Interviewer: The target is a SpoIIAA-like protein from Desulfobaculum bizertense: MIERIVLPQNSEALAFRICEKVTKEEYLDVVRPAAEEAFSGDKKIPLFIEVEPGTSFEVAALFEDSFVALKFHGKISRAAFVADEAWIKNTVSVVKTVLRIDAQTFPHEQRLDAIQWVTQ

The starting binder is a nanobody: EVQLQASGGGLVQAGGSLRLSCAASRSISNAFSSGWYRQAPGKQRELVASIFSKGLALYPDSVKGRFAISRDNAENTVYLQMNSLKPEDTAVYYCNTIDDPGRVFWGQGTQVTVSS

Predicted complex (target, then binder):
């Protein structure tokens, strides 16, 4: 499940909370439209993603042509990932390195630090 | 539990090629991803290649066009073809696999040494 959220101190950030299972259909219906709207302007936008423990991903959802990181990486100012699981940290590191995005993973206990960091 | 065994390292002259193998103890056909990393003395471990379950391969700029990752699901093996090797490619090379539930498994390293 993917839910768009609003950060308490920054309404310009594109932000999501993710839990249970992420499917290709859910990405296309929720993430892609929100990203197309948020990245339609000239300004770089902060990206904030909170991944609940036990969340699983369909690989197709991550590597669709319109996947946010692949399509809009030049329009992301910073990306914060709030997640505790090692596979998410590893995946974020791969995407950061390949796409050269200023991305960082934070444990859930540092959620407020992640919000502050991503909005600088 | 997946056990990974990296092999195929060795000494090679600059401009040469090596093929590394990462044999898995169980099927990796449904793994989320597999990758190759390297660590030179005094440096942090760094990504050199990643391959995802649908065959998408990603490379940092430092090896793009020189290295190729592939996976053989029938043999439960991930390969790294390294071409046009340079002295700065000298490192211990490690493979990993992320399974479907998201567990991360690492292999032991294999040394690659590129002489000038």
């Amino acid at each position: 499940m993917i839910e768009r959220i609003v950060l308490p101190q920054n309404s310009e950030a594109l932000a999501f909370r993710i839990c249970e299972k992420v499917t290709k259909e859910e990405y296309l219906d929720v993430v892609r439209p929100a990203a197309e709207e948020a990245f339609s302007g000239d300004k770089k936008i902060p990206l904030f993603i909170e991944v609940e423990p036990g969340t699983s991903f369909e690989v197709a959802a991550l590597f669709e042509d319109s996947f946010v990181a692949l399509k809009f990486h030049g329009k992301i100012s910073r990306a914060a990932f709030v997640a505790d699981e090692a596979w998410i940290k590893n995946t974020v590191s791969v995407v950061k390195t390949v796409l050269r995005i200023d991305a960082q993973t934070f444990p859930h206990e540092q959620r407020l630090d992640a919000i502050q960091w991503v909005t600088q | 539990e997946v056990q990974l065994q990296a092999s195929g390292g060795g000494l090679v002259q600059a401009g040469g090629s090596l093929r590394l193998s990462c044999a898995a103890s169980r099927s990796i056909s449904n793994a989320f991803s597999s990758g190759w990393y390297r660590q030179a003395p005094g440096k942090q471990r760094e990504l050199v290649a990643s391959i995802f379950s649908k065959g998408l391969a990603l490379y940092p700029d430092s090896v793009k066009g020189r290295f190729a990752i592939s996976r053989d699901n029938a043999e439960n093996t991930v390969y790294l073809q390294m071409n046009s090797l340079k002295p700065e490619d000298t490192a211990v090379y490690y493979c990993n696999t992320i399974d479907d539930p998201g567990r991360v498994f690492w292999g032991q390293g294999t040394q690659v040494t590129v002489s000038s």

How does it sit on the target?

Designer: It lies across a largely hydrophobic, helical surface. Numbering each chain sequentially, not by an antibody scheme, binder Phe32 in CDR1 and Ile98 and Val104 in CDR3 gather around target Trp87. CDR2 covers target Ala60, Phe63, Val94 and Val98. From the framework, Tyr37 hydrogen-bonds to target Asn90, Leu47 rests on target Val94 and Thr97, and Asp61 forms a salt bridge with target Arg100.

These structures and all effects on binding are computed, not measured. Each variant is compared with the reference, the best design so far.

Interviewer: Would you expect G102P to help this binder engage the target?

Designer: Yes, it should help, and it becomes the reference. Gly102 in CDR3 only grazes target Trp87, whereas proline lays its ring against it. Proline may also stiffen the loop.

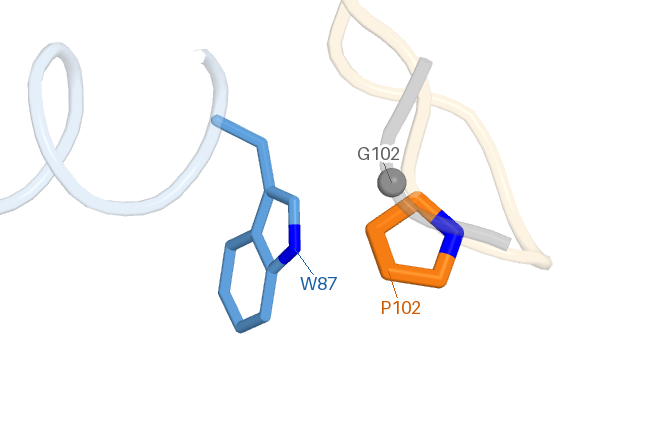
G102P beside target Trp87, with the old side chain gray, the new one orange and target residues blue. These views use one predicted model apiece and draw its polar contacts as dashes; some don't hold up in repeat predictions, and the text doesn't count them.

Interviewer: Does F52T/S53D do anything to binding at all?

Designer: Yes, it greatly weakens predicted binding. In the reference, binder Phe52 touches target Phe63, Glu64 and Val94, and Ser53 makes a backbone hydrogen bond to that glutamate. The variant has no reliable pose, though lost packing and repulsion between acids are plausible causes.

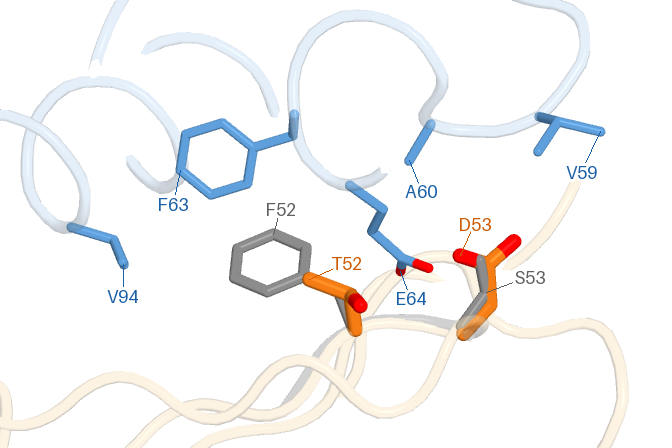
F52T/S53D overlaid on the reference pose, near target Phe63, Glu64 and Val94.

Interviewer: Suppose F32T were present. Would this become a poorer binder?

Designer: Yes, a much poorer one is predicted, with no dependable placement. Binder Phe32 lies against target Trp87 and Thr91, and threonine is probably too short to fill that space.

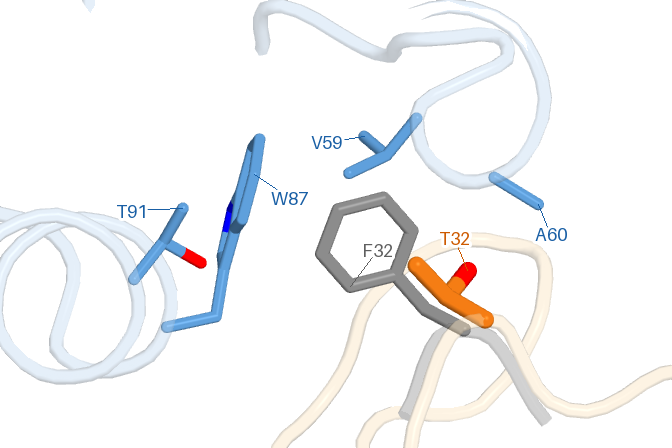
F32T with target Trp87 and Thr91.

Interviewer: True or false: with I98Y, the binder no longer binds as well as the reference.

Designer: True, it should bind far less well. Binder Ile98 fits against target Trp87 and Asn90, where a bulky ring may lack room, but the variant's pose is too uncertain to confirm that.

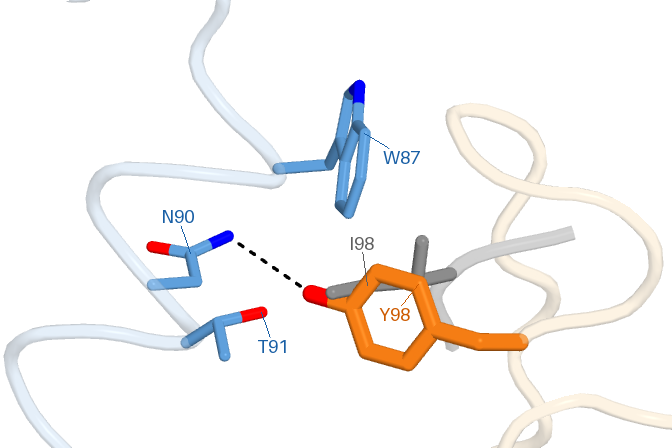
I98Y with target Trp87, Asn90 and Thr91.

Interviewer: Is P102T an upgrade?

Designer: No, it's a predicted sideways move, so proline stays. The pose shifts: binder positions 102 and 104 lose their packing against target Trp87, and threonine just brushes target Ala86. Perhaps in compensation, binder Pro101 gains backbone-to-backbone hydrogen bonds with both, and binder Leu58 meets target Val94.

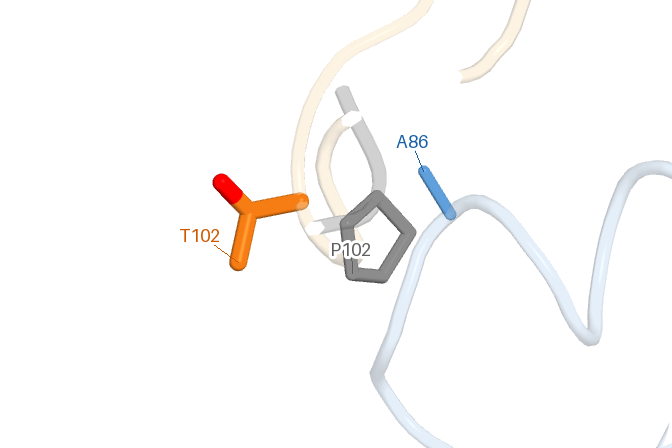
P102T near target Ala86, with the earlier binder overlaid on the new pose.

Interviewer: Does the F32Y/F52V variant bind more tightly?

Designer: Yes, it's predicted to, and both substitutions carry forward. Binder Tyr32 keeps target Trp87, trades Thr91 for Phe57 and Leu62, and hydrogen-bonds to the Phe57 backbone. Tyrosine suits a spot where hydrophobic side chains border an accessible loop backbone. The binder's smaller Val52 keeps target Phe63 but gives up Glu64 and Val94. This pair alone can't tell us how the credit divides.

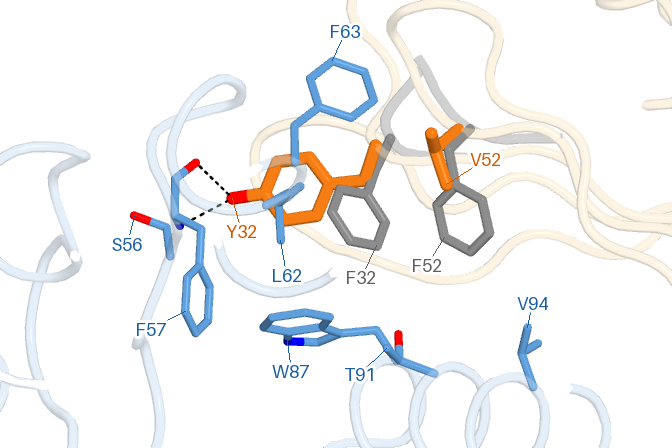
F32Y/F52V with target Phe57, Leu62, Phe63 and Trp87.

Interviewer: Would you expect Y32L/L56G to help?

Designer: No, it should hinder engagement severely, and no clear pose emerges. Leucine cannot supply the tyrosine's hydrogen bond to target Phe57. Binder Leu56 only skims target Phe63, but glycine could loosen CDR2, so either change may contribute.

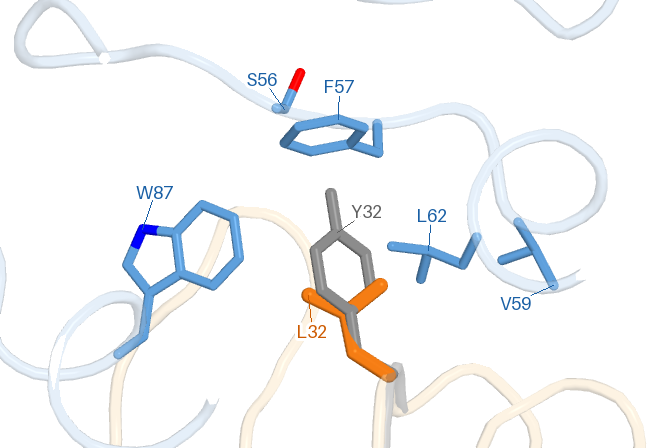
Y32L overlaid on the reference pose, near target Phe57, Leu62 and Trp87.

Interviewer: Does Y32F alone do anything to binding?

Designer: Yes, it weakens computed binding sharply. The ring touches target Val59, Leu62 and Trp87, but the hydrogen bond and packing with target Phe57 disappear, and binder Pro102 leaves target Ser56. Only a hydroxyl is removed, so that group appears crucial, at least with binder Val52 present.

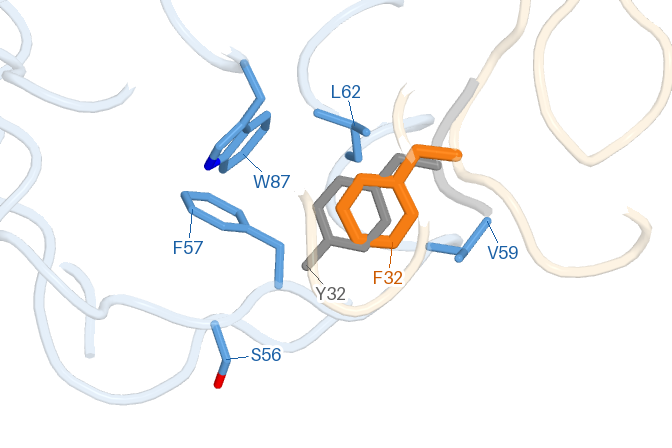
Y32F with target Ser56, Phe57, Val59, Leu62 and Trp87.

Interviewer: Suppose P102D were present. Would the binder be poorer?

Designer: Yes, far poorer in the prediction, and it can't be placed reliably. Binder Pro102 nestles against target Ser56 and Trp87. Aspartate replaces that ring with a charge that is probably costly to bury.

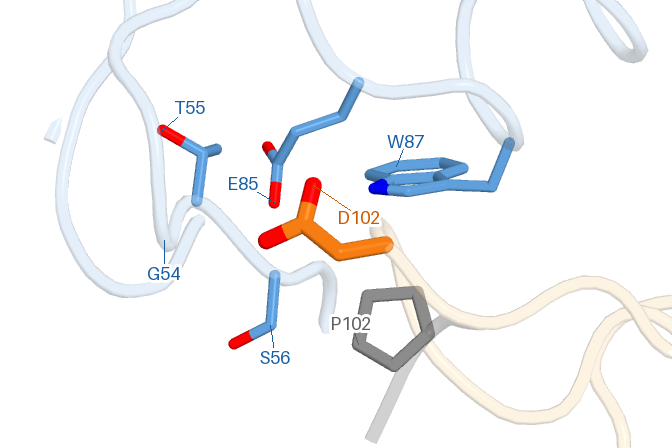
P102D overlaid on the reference pose, near target Ser56, Glu85 and Trp87.

Interviewer: True or false: K54F/P102D binds less well than the reference.

Designer: True, by a wide predicted margin. Binder Lys54 leans on target Phe63, but without a trustworthy pose, phenylalanine's contacts are unknown. P102D is already damaging alone, so this says little about position 54.

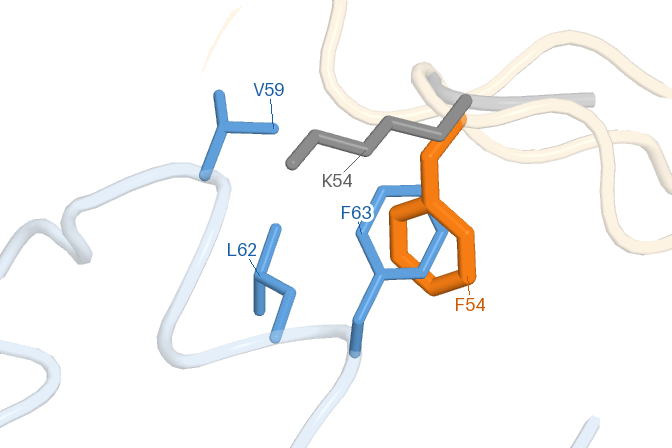
K54F overlaid on the reference pose, near target Val59, Leu62 and Phe63.

Interviewer: Is L58F/I98P an upgrade?

Designer: No, it's a steep predicted downgrade, with the pose unresolved. Binder Leu58 contacts target Val98, and binder Ile98 contacts target Trp87 and Asn90. Phenylalanine might crowd the first site, or proline distort the base of CDR3.

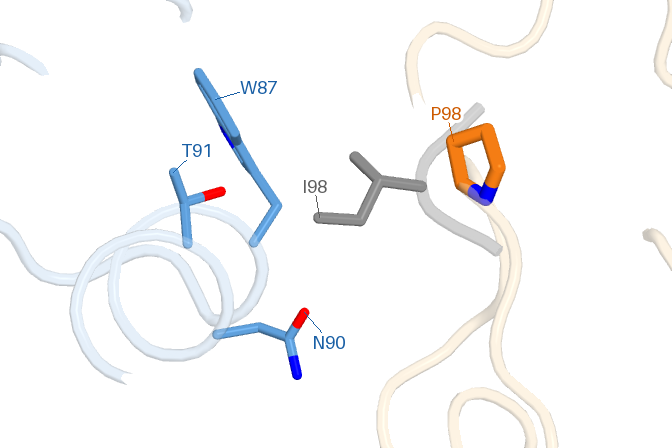
I98P overlaid on the reference pose, near target Trp87, Asn90 and Thr91.

Interviewer: Does G55N/L58P bind more tightly?

Designer: No, modelled binding is far weaker and the placement uncertain. Binder Gly55 hardly reaches target Phe63, but may permit a tight turn. Proline removes the leucine that meets target Val98 and could disrupt the binder's strand.

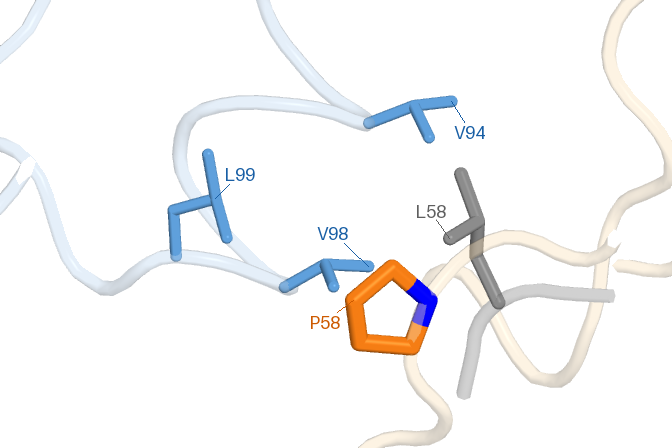
L58P overlaid on the reference pose, near target Val94, Val98 and Leu99.

Interviewer: Would you expect S53F/P102G to help?

Designer: No, it should hinder binding badly, leaving no credible pose. Binder Ser53 only brushes target Val59 and Phe63, yet phenylalanine may not fit there. Glycine also sacrifices the proline ring against target Ser56 and Trp87.

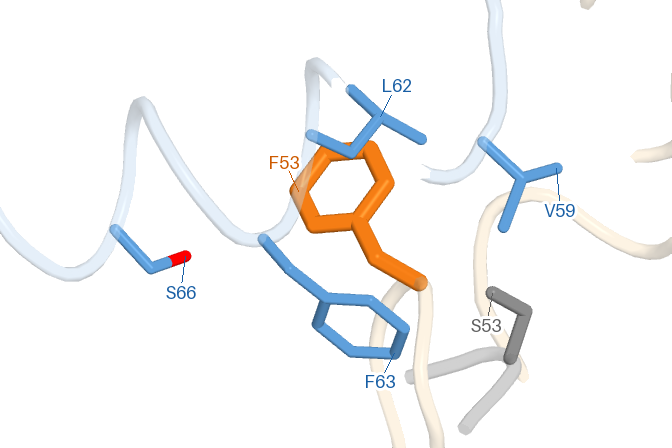
S53F overlaid on the reference pose, near target Val59, Leu62 and Phe63.

Interviewer: Does S53G/K54Y do anything to binding?

Designer: Yes, it strengthens predicted binding and becomes the reference. Where lysine meets only target Phe63, binder Tyr54 spreads across target Val59, Ala60 and Phe63, a nonpolar patch suited to a broad ring. Binder Gly53 just grazes target Val59 and may let the loop adjust, though neither contribution is isolated.

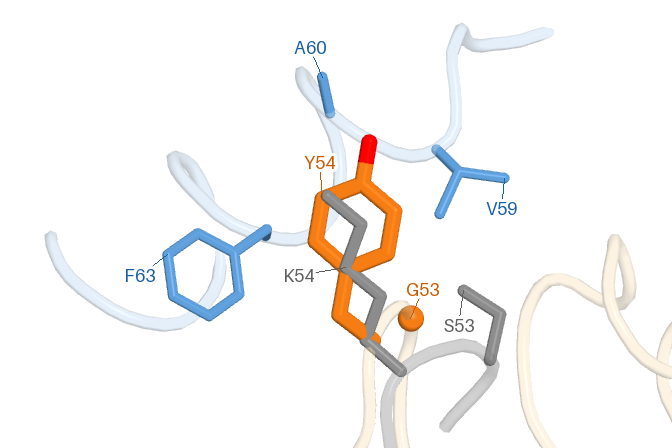
S53G/K54Y with target Val59, Ala60 and Phe63.

Interviewer: Suppose P102S were present. Would that make a poorer binder?

Designer: Yes, a much poorer one is expected. Serine loses packing with target Ser56, but still touches Trp87 and hydrogen-bonds to it and to the target's Thr55 backbone. Those contacts don't explain so large a drop; proline's rigidity may matter more in this pose.

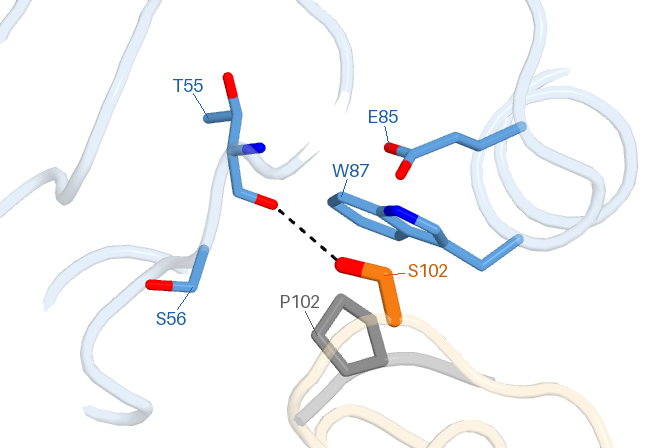
P102S with target Thr55, Ser56 and Trp87.

Interviewer: True or false: Y54N/P102D falls short of the reference.

Designer: True, it should bind far less well, and its pose is indeterminate. Polar groups replace both the tyrosine covering target Val59, Ala60 and Phe63 and the proline against target Ser56 and Trp87. The aspartate alone could account for the loss.

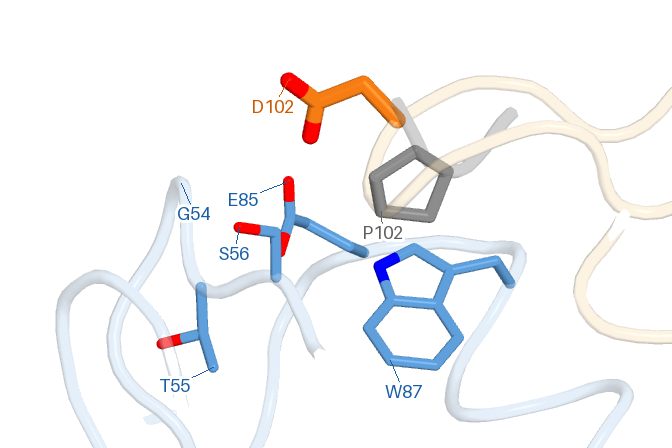
P102D overlaid on the reference pose, near target Thr55, Ser56, Glu85 and Trp87.

Interviewer: Is Y32F/G53D an upgrade?

Designer: No, it's a large computed downgrade, without a convincing pose. It removes the hydroxyl that bonds to target Phe57, already a costly loss alone. A new charge near target Val59 may add to that.

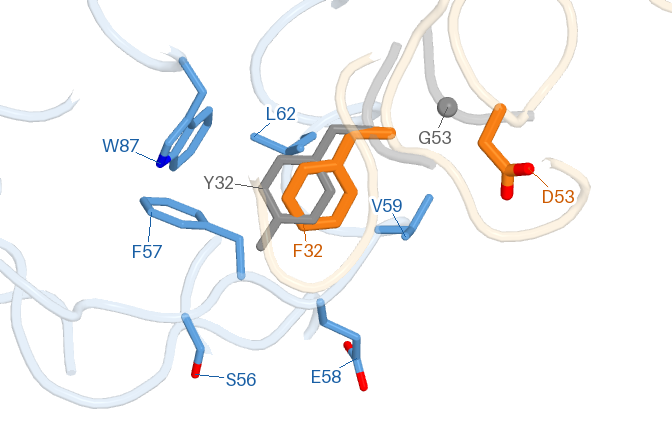
Y32F/G53D with target Phe57, Glu58, Val59 and Trp87.

Interviewer: Does P102A bind more tightly?

Designer: No, predicted binding is much weaker. Alanine keeps target Trp87 but loses Ser56. Being nonpolar apparently isn't enough here, which points to proline's shape or backbone restraint.

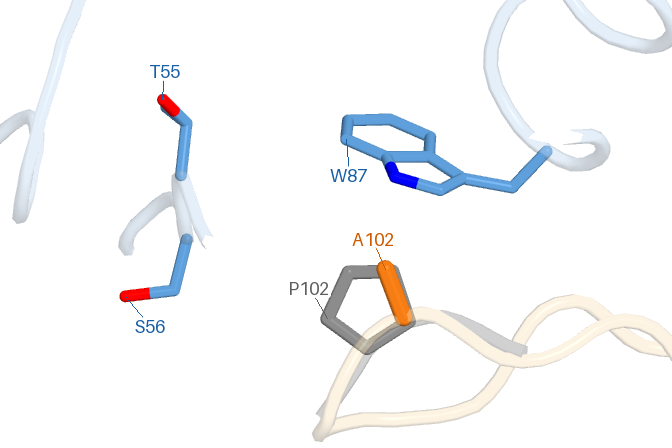
P102A with target Thr55, Ser56 and Trp87.

Interviewer: Would you expect Y54T/V104M to help?

Designer: No, predicted engagement seems unaffected, so the reference stays. Binder Thr54 gives up target Val59 and Ala60 and scarcely reaches Phe63. Binder Met104 adds target Ala86 and Asn90 to valine's contact with Trp87, while binder Ile98 loses Asn90. Gains and losses may cancel.

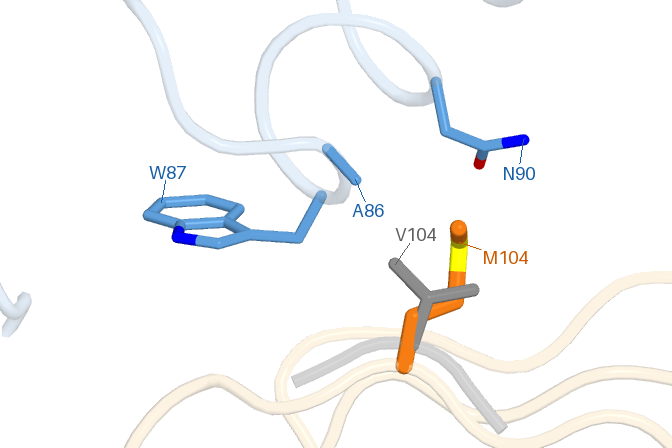
V104M with target Ala86, Trp87 and Asn90.

Interviewer: Which design is best overall?

Designer: The one carrying F32Y/F52V/S53G/K54Y/G102P, predicted to bind far better than the start, with a confidently modelled interface: EVQLQASGGGLVQAGGSLRLSCAASRSISNAYSSGWYRQAPGKQRELVASIVGYGLALYPDSVKGRFAISRDNAENTVYLQMNSLKPEDTAVYYCNTIDDPPRVFWGQGTQVTVSS

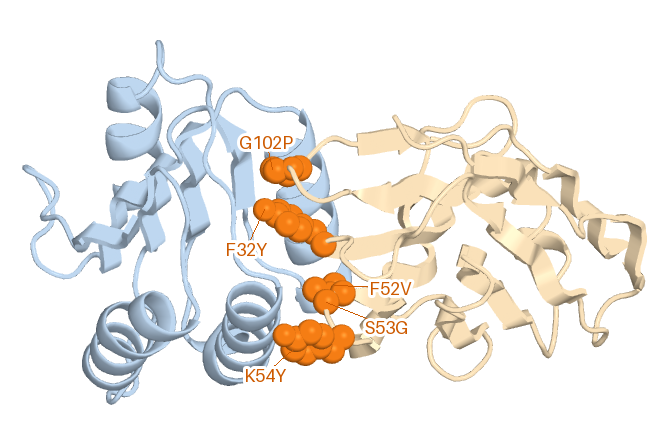
The final complex, target pale blue and binder pale orange, with side chains that differ from the start as orange spheres.

Interviewer: What does this target want from a binder?

Designer: The predictions favor surrounding target Trp87 with binder Tyr32, Ile98, Pro102 and Val104. The clearest preferences are tyrosine at 32, whose hydroxyl reaches the target's Phe57 backbone, and proline at 102. Threonine matches that proline only in an earlier design with a shifted pose.

In CDR2, they favor Val52, Gly53 and Tyr54 in combination, with the ring over target Val59, Ala60 and Phe63, although binder Thr54 paired with Met104 does about as well. Binder Leu56 and Leu58 cover target Leu70, the latter also Val98. The framework contacts from Tyr37, Leu47 and Asp61 persist, but no variant tests them.

The predictions argue against shrinking binder position 32 or removing its hydroxyl, against tyrosine at 98, and against aspartate, serine or alanine at 102. Proline at 58 or 98 and aspartate or phenylalanine at 53 also look risky, though they appear only in paired substitutions.